How does a nanobody grip a surface where acidic and basic side chains sit among small hydrophobic patches? Polar groups give up water when they are covered and need new partners in return, while nonpolar groups need a close fit. That is the problem posed by this site of strands, loops and helices on large ribosomal subunit protein uL13 from Brucella abortus.

Target sequence: MATFSQKPAEVVKKWVLIDAEGLVVGRLASLVANRLRGKHKATFTPHVDDGDNVIIINADKVVLTGKKYTDKKYYWHTGHPGGIKERTARQILEGRFPERVLEKAIERMIPRGPLGRRQMKNLRVNAGPNHQHEAQQPEVLDVAALNRKNKGNA

Starting nanobody: AVQLQASGGGFVQPGGSLRLSCAASGFKVFYWSVGWFRQAPGKEREFVSAIRALVGETYYADSVKGRFTISRDNSKNTVYLQMNSLRAEDTATYYCAARAGSNAYLERESMYDYWGQGTQVTVSS

In silico complex, binder last:
Amino acid sequence: MATFSQKPAEVVKKWVLIDAEGLVVGRLASLVANRLRGKHKATFTPHVDDGDNVIIINADKVVLTGKKYTDKKYYWHTGHPGGIKERTARQILEGRFPERVLEKAIERMIPRGPLGRRQMKNLRVNAGPNHQHEAQQPEVLDVAALNRKNKGNA
Amino acid sequence: AVQLQASGGGFVQPGGSLRLSCAASGFKVFYWSVGWFRQAPGKEREFVSAIRALVGETYYADSVKGRFTISRDNSKNTVYLQMNSLRAEDTATYYCAARAGSNAYLERESMYDYWGQGTQVTVSS
Repeated sequence: MATFSQKPAEVVKKWVLIDAEGLVVGRLASLVANRLRGKHKATFTPHVDDGDNVIIINADKVVLTGKKYTDKKYYWHTGHPGGIKERTARQILEGRFPERVLEKAIERMIPRGPLGRRQMKNLRVNAGPNHQHEAQQPEVLDVAALNRKNKGNA
Repeated sequence: AVQLQASGGGFVQPGGSLRLSCAASGFKVFYWSVGWFRQAPGKEREFVSAIRALVGETYYADSVKGRFTISRDNSKNTVYLQMNSLRAEDTATYYCAARAGSNAYLERESMYDYWGQGTQVTVSS
């Protein structure tokens, strides 16, 4: 049996749109990371950037469970030697760029290296309901519908 | 500024039809969930119908299922409520309301941040 392996020029990337409001950060980040890596596809090829372009709106309205608002930590390199900045999820959500909680959660699930950095460039995370990719006609992925029991519950 | 303008109310005989409009400004209706609520004199405001942001899934109160149809026209930035087979008990002031995003329980009025002025619907012989 021949193993399928996509060449980079043969990759067709979809554009998907996800509304992050009310979704639990960890579950959503895992789903998005899989989409960025292409793991959702039958043609998945680990060494090729074959994932989708993912647009996220309302990323400022994600939720964390329990104590994770205060206990979950996120880290940035400050650009200075030895400089790493730590922030809790609450600190980020209450700050100027609350969408970074979800962005960092996704980034942690993408393998580091050149491929991972390219996959992260396919991610567009927006606070609020607007984005800049209407021309790409993204397909809506209704993540919350999978979890809605008894209709209309989010 | 986010604004909603409800219109299309009037007097109609039982069994008749009306179409209500909720014209939106300050946001694109595709990205917002829009609901219709109604309030008869002396009664609490009640859910009628909603259309969910993005995918456009629709919801109806049991009392209006099969008679009312909610729809969205993105080019006119307007949500419609087509009301058929009207009954006397449908007499009420109808309000449209909106919220950003798709993931709320849309039958609950507390989920809506912006409300239009009402339009009166009167169903009488």

Every structure and binding effect described here is predicted by computation, not measured. Residues are numbered sequentially along each chain, without an antibody numbering scheme. Mutations are always in the binder, and each variant is made from and compared with the working design, the best one so far.

What happens when K28T shortens a lysine in CDR1?

Prediction: The variant ranks lower. Binder K28 forms a salt bridge with E134, on a target helix, whereas the short, neutral threonine finds no steady partner. A new backbone hydrogen bond between binder N103 and target A154 apparently fails to make up for the lost charge pair. K28 stays.

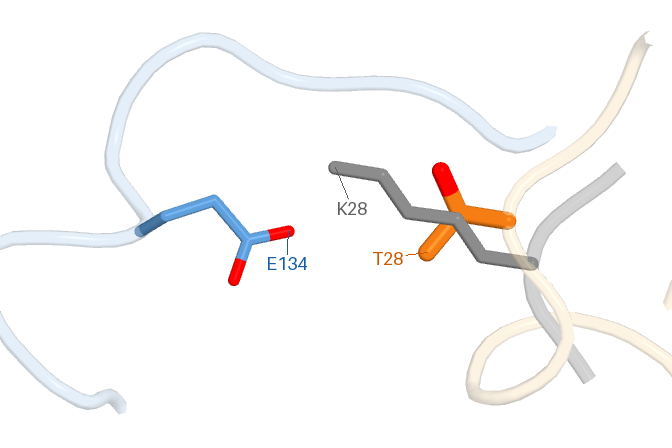
K28T beside target E134, with the old side chain in gray, the new one in orange and the target in blue. Here and below, any dashes link polar atoms that lie close in one sampled model; the text goes by what most predictions agree on, which may be fewer bonds.

How does W32Y/V55L, a pair of conservative mutations in CDR1 and CDR2, fare?

Prediction: It outperforms the working design in silico. Binder W32 only grazes target P129, but the smaller tyrosine rests against it, a common pairing of aromatic ring and proline. At binder position 55, valine and leucine both lie against target V140. A closer nonpolar fit is a plausible explanation, though neither mutation can be credited separately. Both are carried forward.

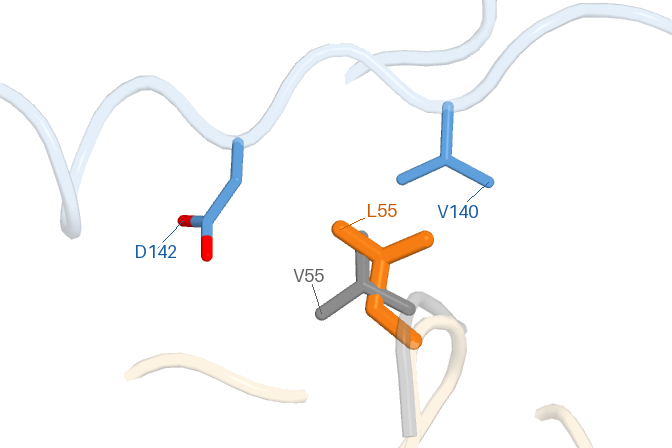
V55L with target V140 and D142.

What follows from Y31A, which trims a CDR1 tyrosine to a methyl group?

Prediction: The design ranks far lower. Binder Y31 lies against target H131 and E134 and hydrogen-bonds to both. Alanine has neither ring nor hydroxyl, and the nanobody can no longer be placed reliably on the target. This suggests that the tyrosine is an anchor, and it is retained.

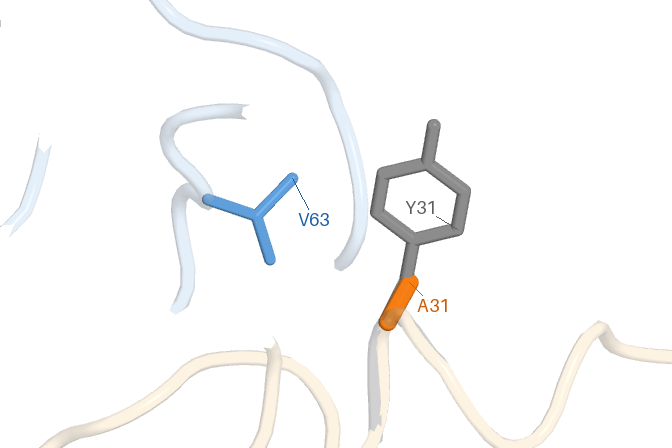
Y31A near target V63, with the old binder laid onto the new pose.

Suppose E107L replaces a CDR3 acid with a hydrophobic residue. What is the result?

Prediction: This variant ranks higher. Binder E107 has no lasting contact with the target, and leucine merely brushes the target's last residue, A154. Elsewhere in the binder, R52 gains a hydrogen bond to the backbone of that alanine and Y59 settles against it. The benefit may therefore be indirect, since the leucine's own contact explains little. E107L joins the working design.

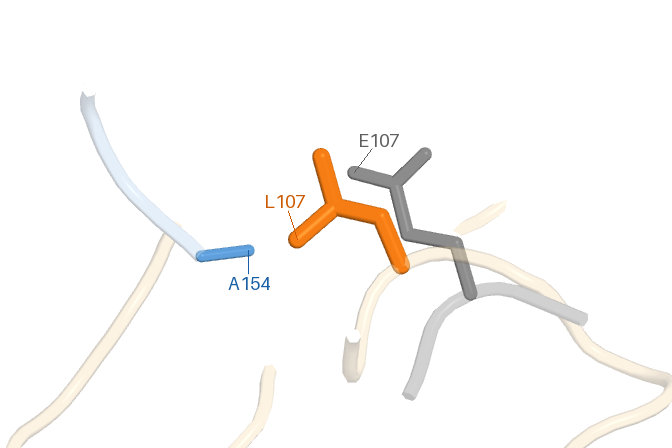
E107L with target A154.

What does R52D/L106M do, reversing a charge in CDR2 and exchanging a hydrophobic residue in CDR3?

Prediction: It underperforms by a wide margin in silico. Binder R52 sits close to the like charge of target R148, but it also packs against that residue and hydrogen-bonds to the backbone of target A154, which binder L106 just reaches. The variant has no trustworthy placement. Losing the arginine's contacts may outweigh any relief from repulsion, although the two mutations cannot be separated. Neither is kept.

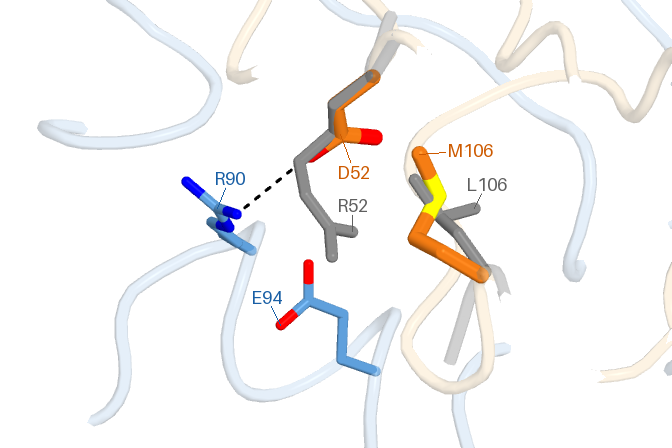
R52D/L106M with target R90 and E94, the old binder superimposed on the new pose.

How does the design respond to N103R in CDR3?

Prediction: It ranks lower. Binder N103 hydrogen-bonds to the backbone of target D19 and E21 and touches target A144. Arginine keeps the bond to D19 but only leans on E21. Other contacts shift: binder F30 meets target V140, while binder K28 loses its salt bridge to target E134. The longer side chain seems to disturb how the nanobody sits, and N103 remains.

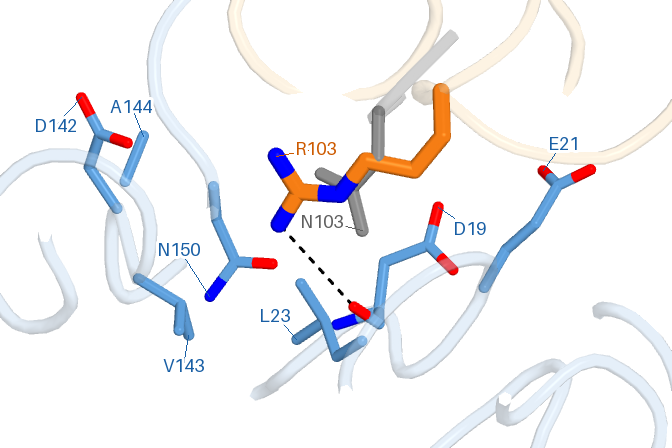
N103R among target residues including D19, E21, L23 and A144.

What is the effect of L55V/A100S, which restores the CDR2 valine and adds a hydroxyl to CDR3?

Prediction: The ranking is about level. Binder V55 covers target V140 and D142 as leucine does, and binder S100 adds a hydrogen bond to target K61 while staying against P129. Binder R52 gains a salt bridge to target D142, but contacts with target A154 are lost. Gains and losses may cancel, and the working design is unchanged.

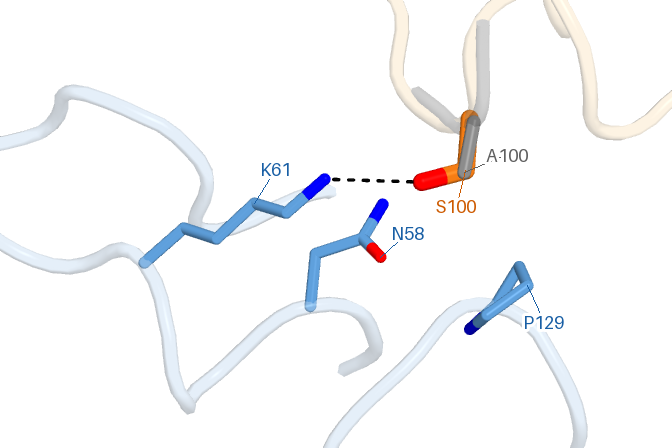
A100S with target N58, K61 and P129.

Where does K28N/N103H, altering CDR1 and CDR3 together, place?

Prediction: It ranks below the working design. Binder N28 hardly reaches target E134, so the salt bridge is gone. Binder H103 keeps a hydrogen bond to the backbone of target D19 and spreads onto target L23, V143 and N147, but its side chain no longer bonds to the backbone of target E21. Either mutation could be responsible, and a broader footprint is evidently no guarantee of improvement. Both are dropped.

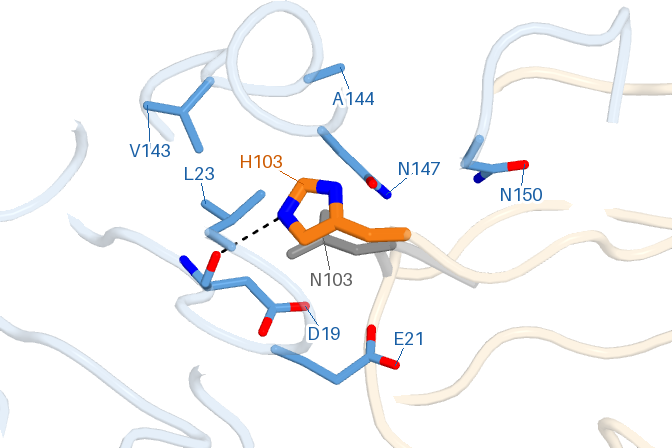
N103H among target residues including D19, E21, L23, V143 and N147.

What if R99Y puts an aromatic residue in place of a CDR3 arginine?

Prediction: The variant ranks slightly higher. Binder R99 forms a salt bridge with target E21, whereas tyrosine hydrogen-bonds to that glutamate and lies against it. Its neighbours gain contacts too: binder A100 makes a backbone hydrogen bond to target K61, and binder S102 and N103 press against target D19 and E21, respectively. The loop appears to seat a little more snugly. R99Y is carried forward.

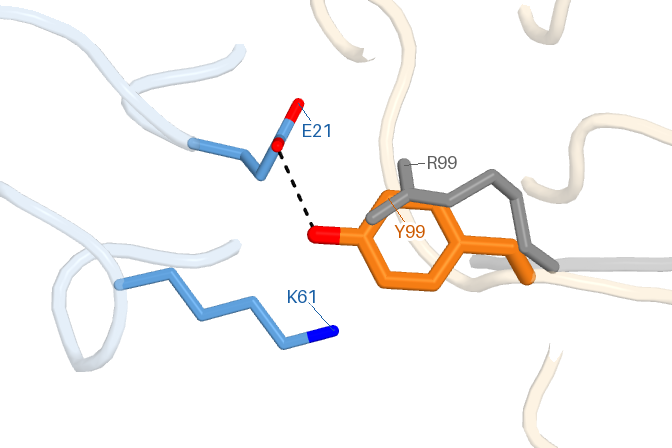
R99Y with target E21 and K61.

How does G101R/Y105M, with both mutations in CDR3, compare?

Prediction: It falls far below the working design. Binder G101 only skims target D19, E21 and N58. Arginine there gains a hydrogen bond to target N58 and a salt bridge to target D60, but lies against the positive target K61. Binder M105 keeps little of the tyrosine's contact with target A154, and binder Y31 loses its hold on target I57 and E134. Added bulk may displace the CDR1 anchor, though neither mutation is tested alone. The pair is discarded.

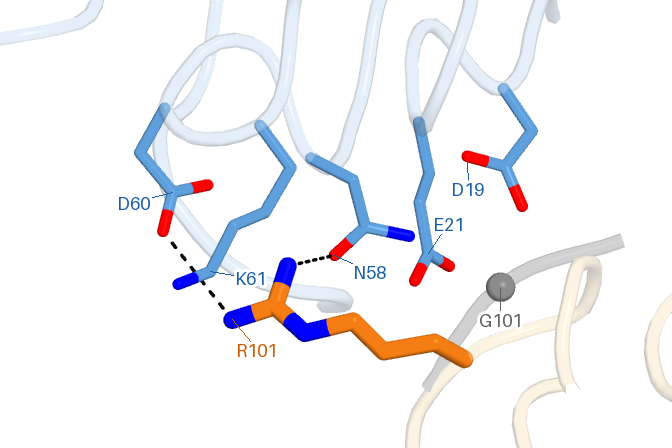
G101R with target D19, E21, N58, D60 and K61.

What comes of K28N/Y99R, which removes a positive charge from CDR1 and returns one to CDR3?

Prediction: The combination underperforms in silico. Binder N28 again gives up the salt bridge to target E134. Binder R99 regains its own with target E21, but sits near the like charge of target K61, and the backbone bond from binder A100 to K61 disappears. Earlier single mutations at these positions suggest that both changes contribute. K28 and Y99 stay.

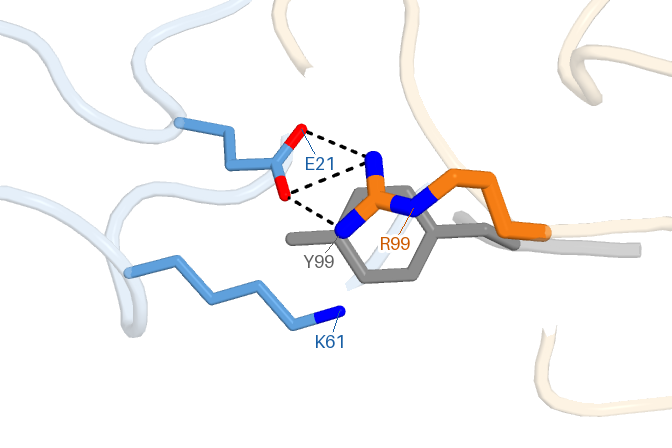
Y99R with target E21 and K61.

What happens with N103L, a nonpolar side chain of roughly asparagine's size?

Prediction: The ranking drops sharply. In the working design, the amide of binder N103 hydrogen-bonds to the backbone of target D19 and E21 and to target R148. Leucine still fits against target E21, L23 and A144, but can hydrogen-bond only through its backbone. The salt bridge from binder E57 to target R148 also breaks. Shape alone seems insufficient where target backbone groups need polar partners, and the mutation is not adopted.

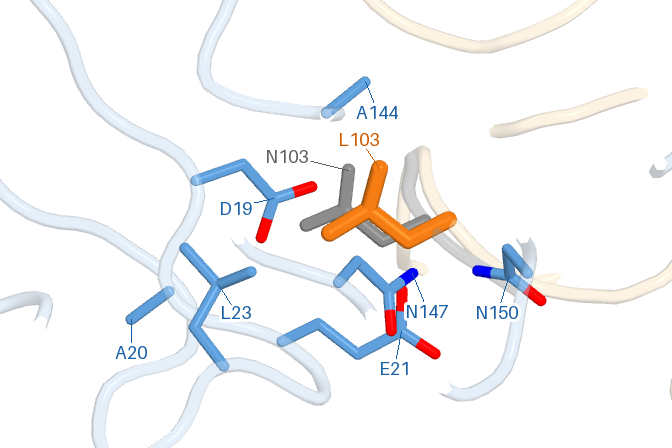
N103L among target residues including D19, E21, L23 and A144.

How does the CDR3 pair N103R/Y105N fare?

Prediction: It ranks lower. The side chain of binder R103 bonds to the backbone of target A144 instead of D19 and E21. Binder N105 loses the tyrosine's packing against target A154 and makes only glancing contacts nearby, while binder E57 again parts from target R148. The loop seems to settle into a less favorable arrangement, with each mutation's share unresolved. Neither is retained.

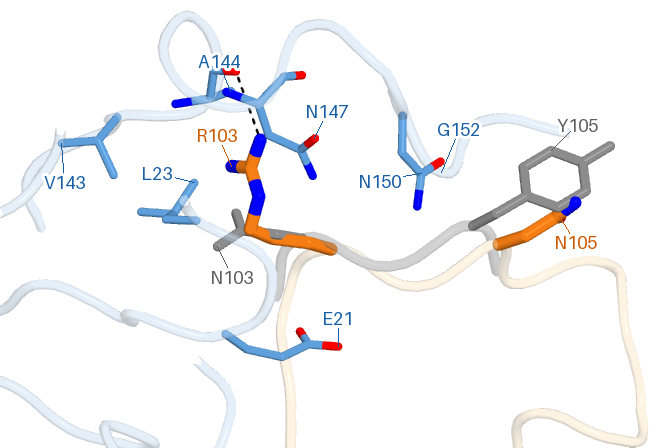
N103R/Y105N with target residues including E21, A144, N150 and G152.

What does K28R/N103R do, placing arginine in both CDR1 and CDR3?

Prediction: In silico, it underperforms the working design. Binder R28 preserves the positive charge yet makes no stable contact with target E134. Binder R103 keeps the bonds to the backbone of target D19 and E21 but loses asparagine's contacts with target A144 and R148. Charge alone does not secure the CDR1 salt bridge here, although N103R by itself also broke it earlier, so K28R cannot be singled out. Both are set aside.

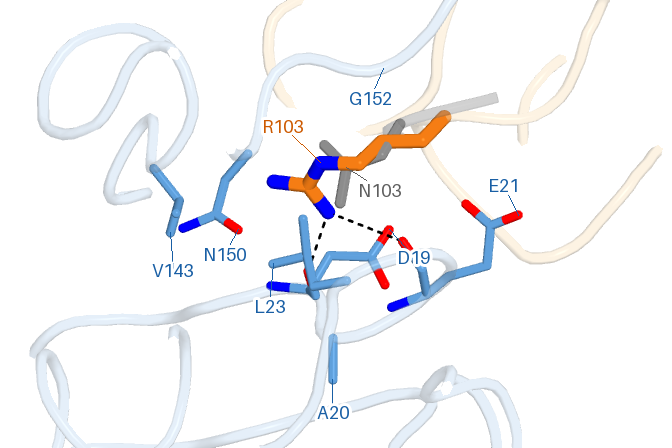
N103R with target residues including D19, E21, L23 and V143.

What is the effect of A100S on its own?

Prediction: The variant ranks about the same. Binder S100 preserves alanine's backbone hydrogen bond to target K61 and its contact with target P129, and adds a side-chain bond to K61. That bond may only repay the cost of taking the hydroxyl out of water. The working design keeps A100.

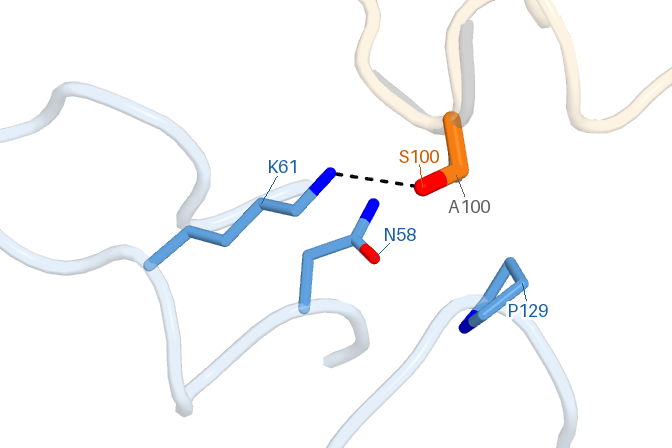
A100S beside target N58, K61 and P129.

Suppose S102G removes a small side chain from CDR3. What follows?

Prediction: The design ranks lower. Binder S102 touches and hydrogen-bonds to target D19, while its backbone bonds to target D19, E21 and R148. Glycine keeps only the backbone bond to E21, and neighbouring binder residues N103 and A104 lose contacts with that glutamate. Serine probably both supplies a partner for the aspartate and steadies a loop that glycine leaves more flexible. S102 stays.

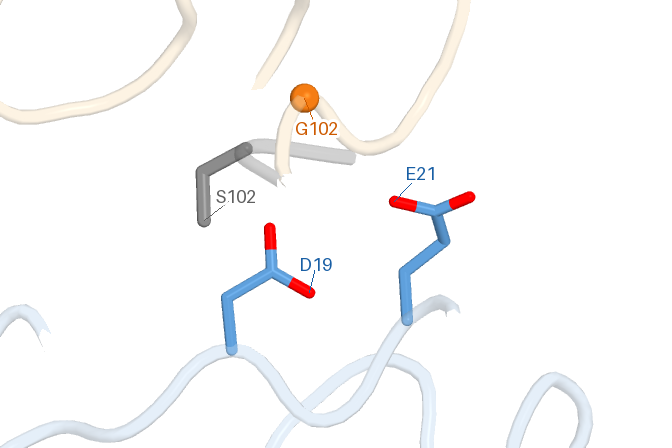
S102G with target D19 and E21.

How does N103R alone behave now that the binder carries Y99?

Prediction: It again underperforms in silico. Arginine still bonds to the backbone of target D19 and E21, but loses the hydrogen bond to target R148 and the packing against target E21 and A144. The salt bridge between binder E57 and target R148 goes too. Its remaining polar bonds may explain why it costs less than leucine, while its length may explain why it trails asparagine. N103 is kept.

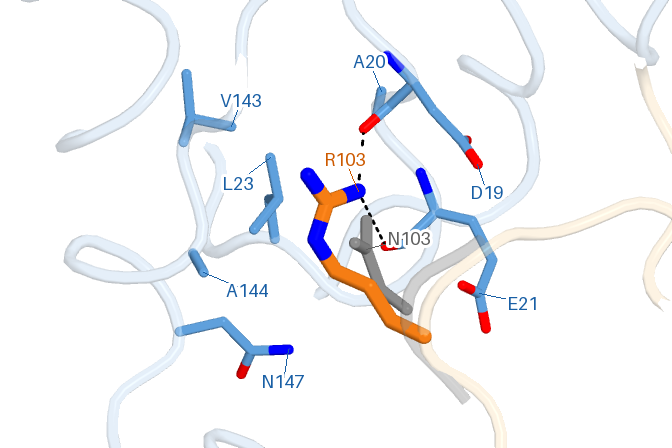
N103R with target residues including D19, E21, L23, A144 and N147.

The best design overall carries W32Y/V55L/R99Y/E107L. It ranks far higher than the starting nanobody, and its interface is predicted with confidence.

Final sequence: AVQLQASGGGFVQPGGSLRLSCAASGFKVFYYSVGWFRQAPGKEREFVSAIRALLGETYYADSVKGRFTISRDNSKNTVYLQMNSLRAEDTATYYCAAYAGSNAYLLRESMYDYWGQGTQVTVSS

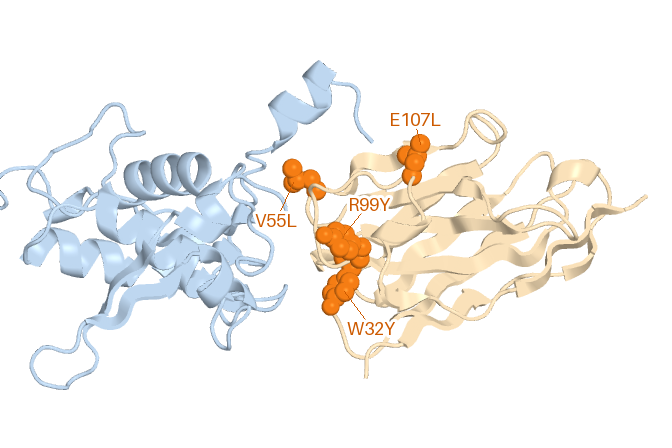
The whole final complex, with the target in pale blue, the binder in pale orange and the side chains that differ from the start as orange spheres.

The predictions favor a CDR3 with compact polar residues against target D19 and E21: serine at binder position 102 and asparagine at 103, which outranks every replacement tried. Beside them, tyrosine is slightly preferred to arginine at 99, alanine and serine serve about equally at 100, and leucine is preferred to glutamate at 107. In CDR1, they favor tyrosine at 31 for packing and hydrogen bonding with target H131 and E134, and lysine at 28 to pair with E134.

Around these anchors, the best model places binder Y32 on target P129, binder L54 and L55 on target V140, binder Y59 and Y105 on target A154, and binder R52 and E57 at target R148, though none of these is tested in isolation. The predictions argue against stripping the side chains at binder positions 31 and 102, making 103 nonpolar or long, and removing the charge at 28. They also disfavor the paired mutations that reverse the charge at 52 or add bulk at 101. Above all, they favor side chains that fit while leaving the existing hydrogen bonds of CDR1 and CDR3 in place.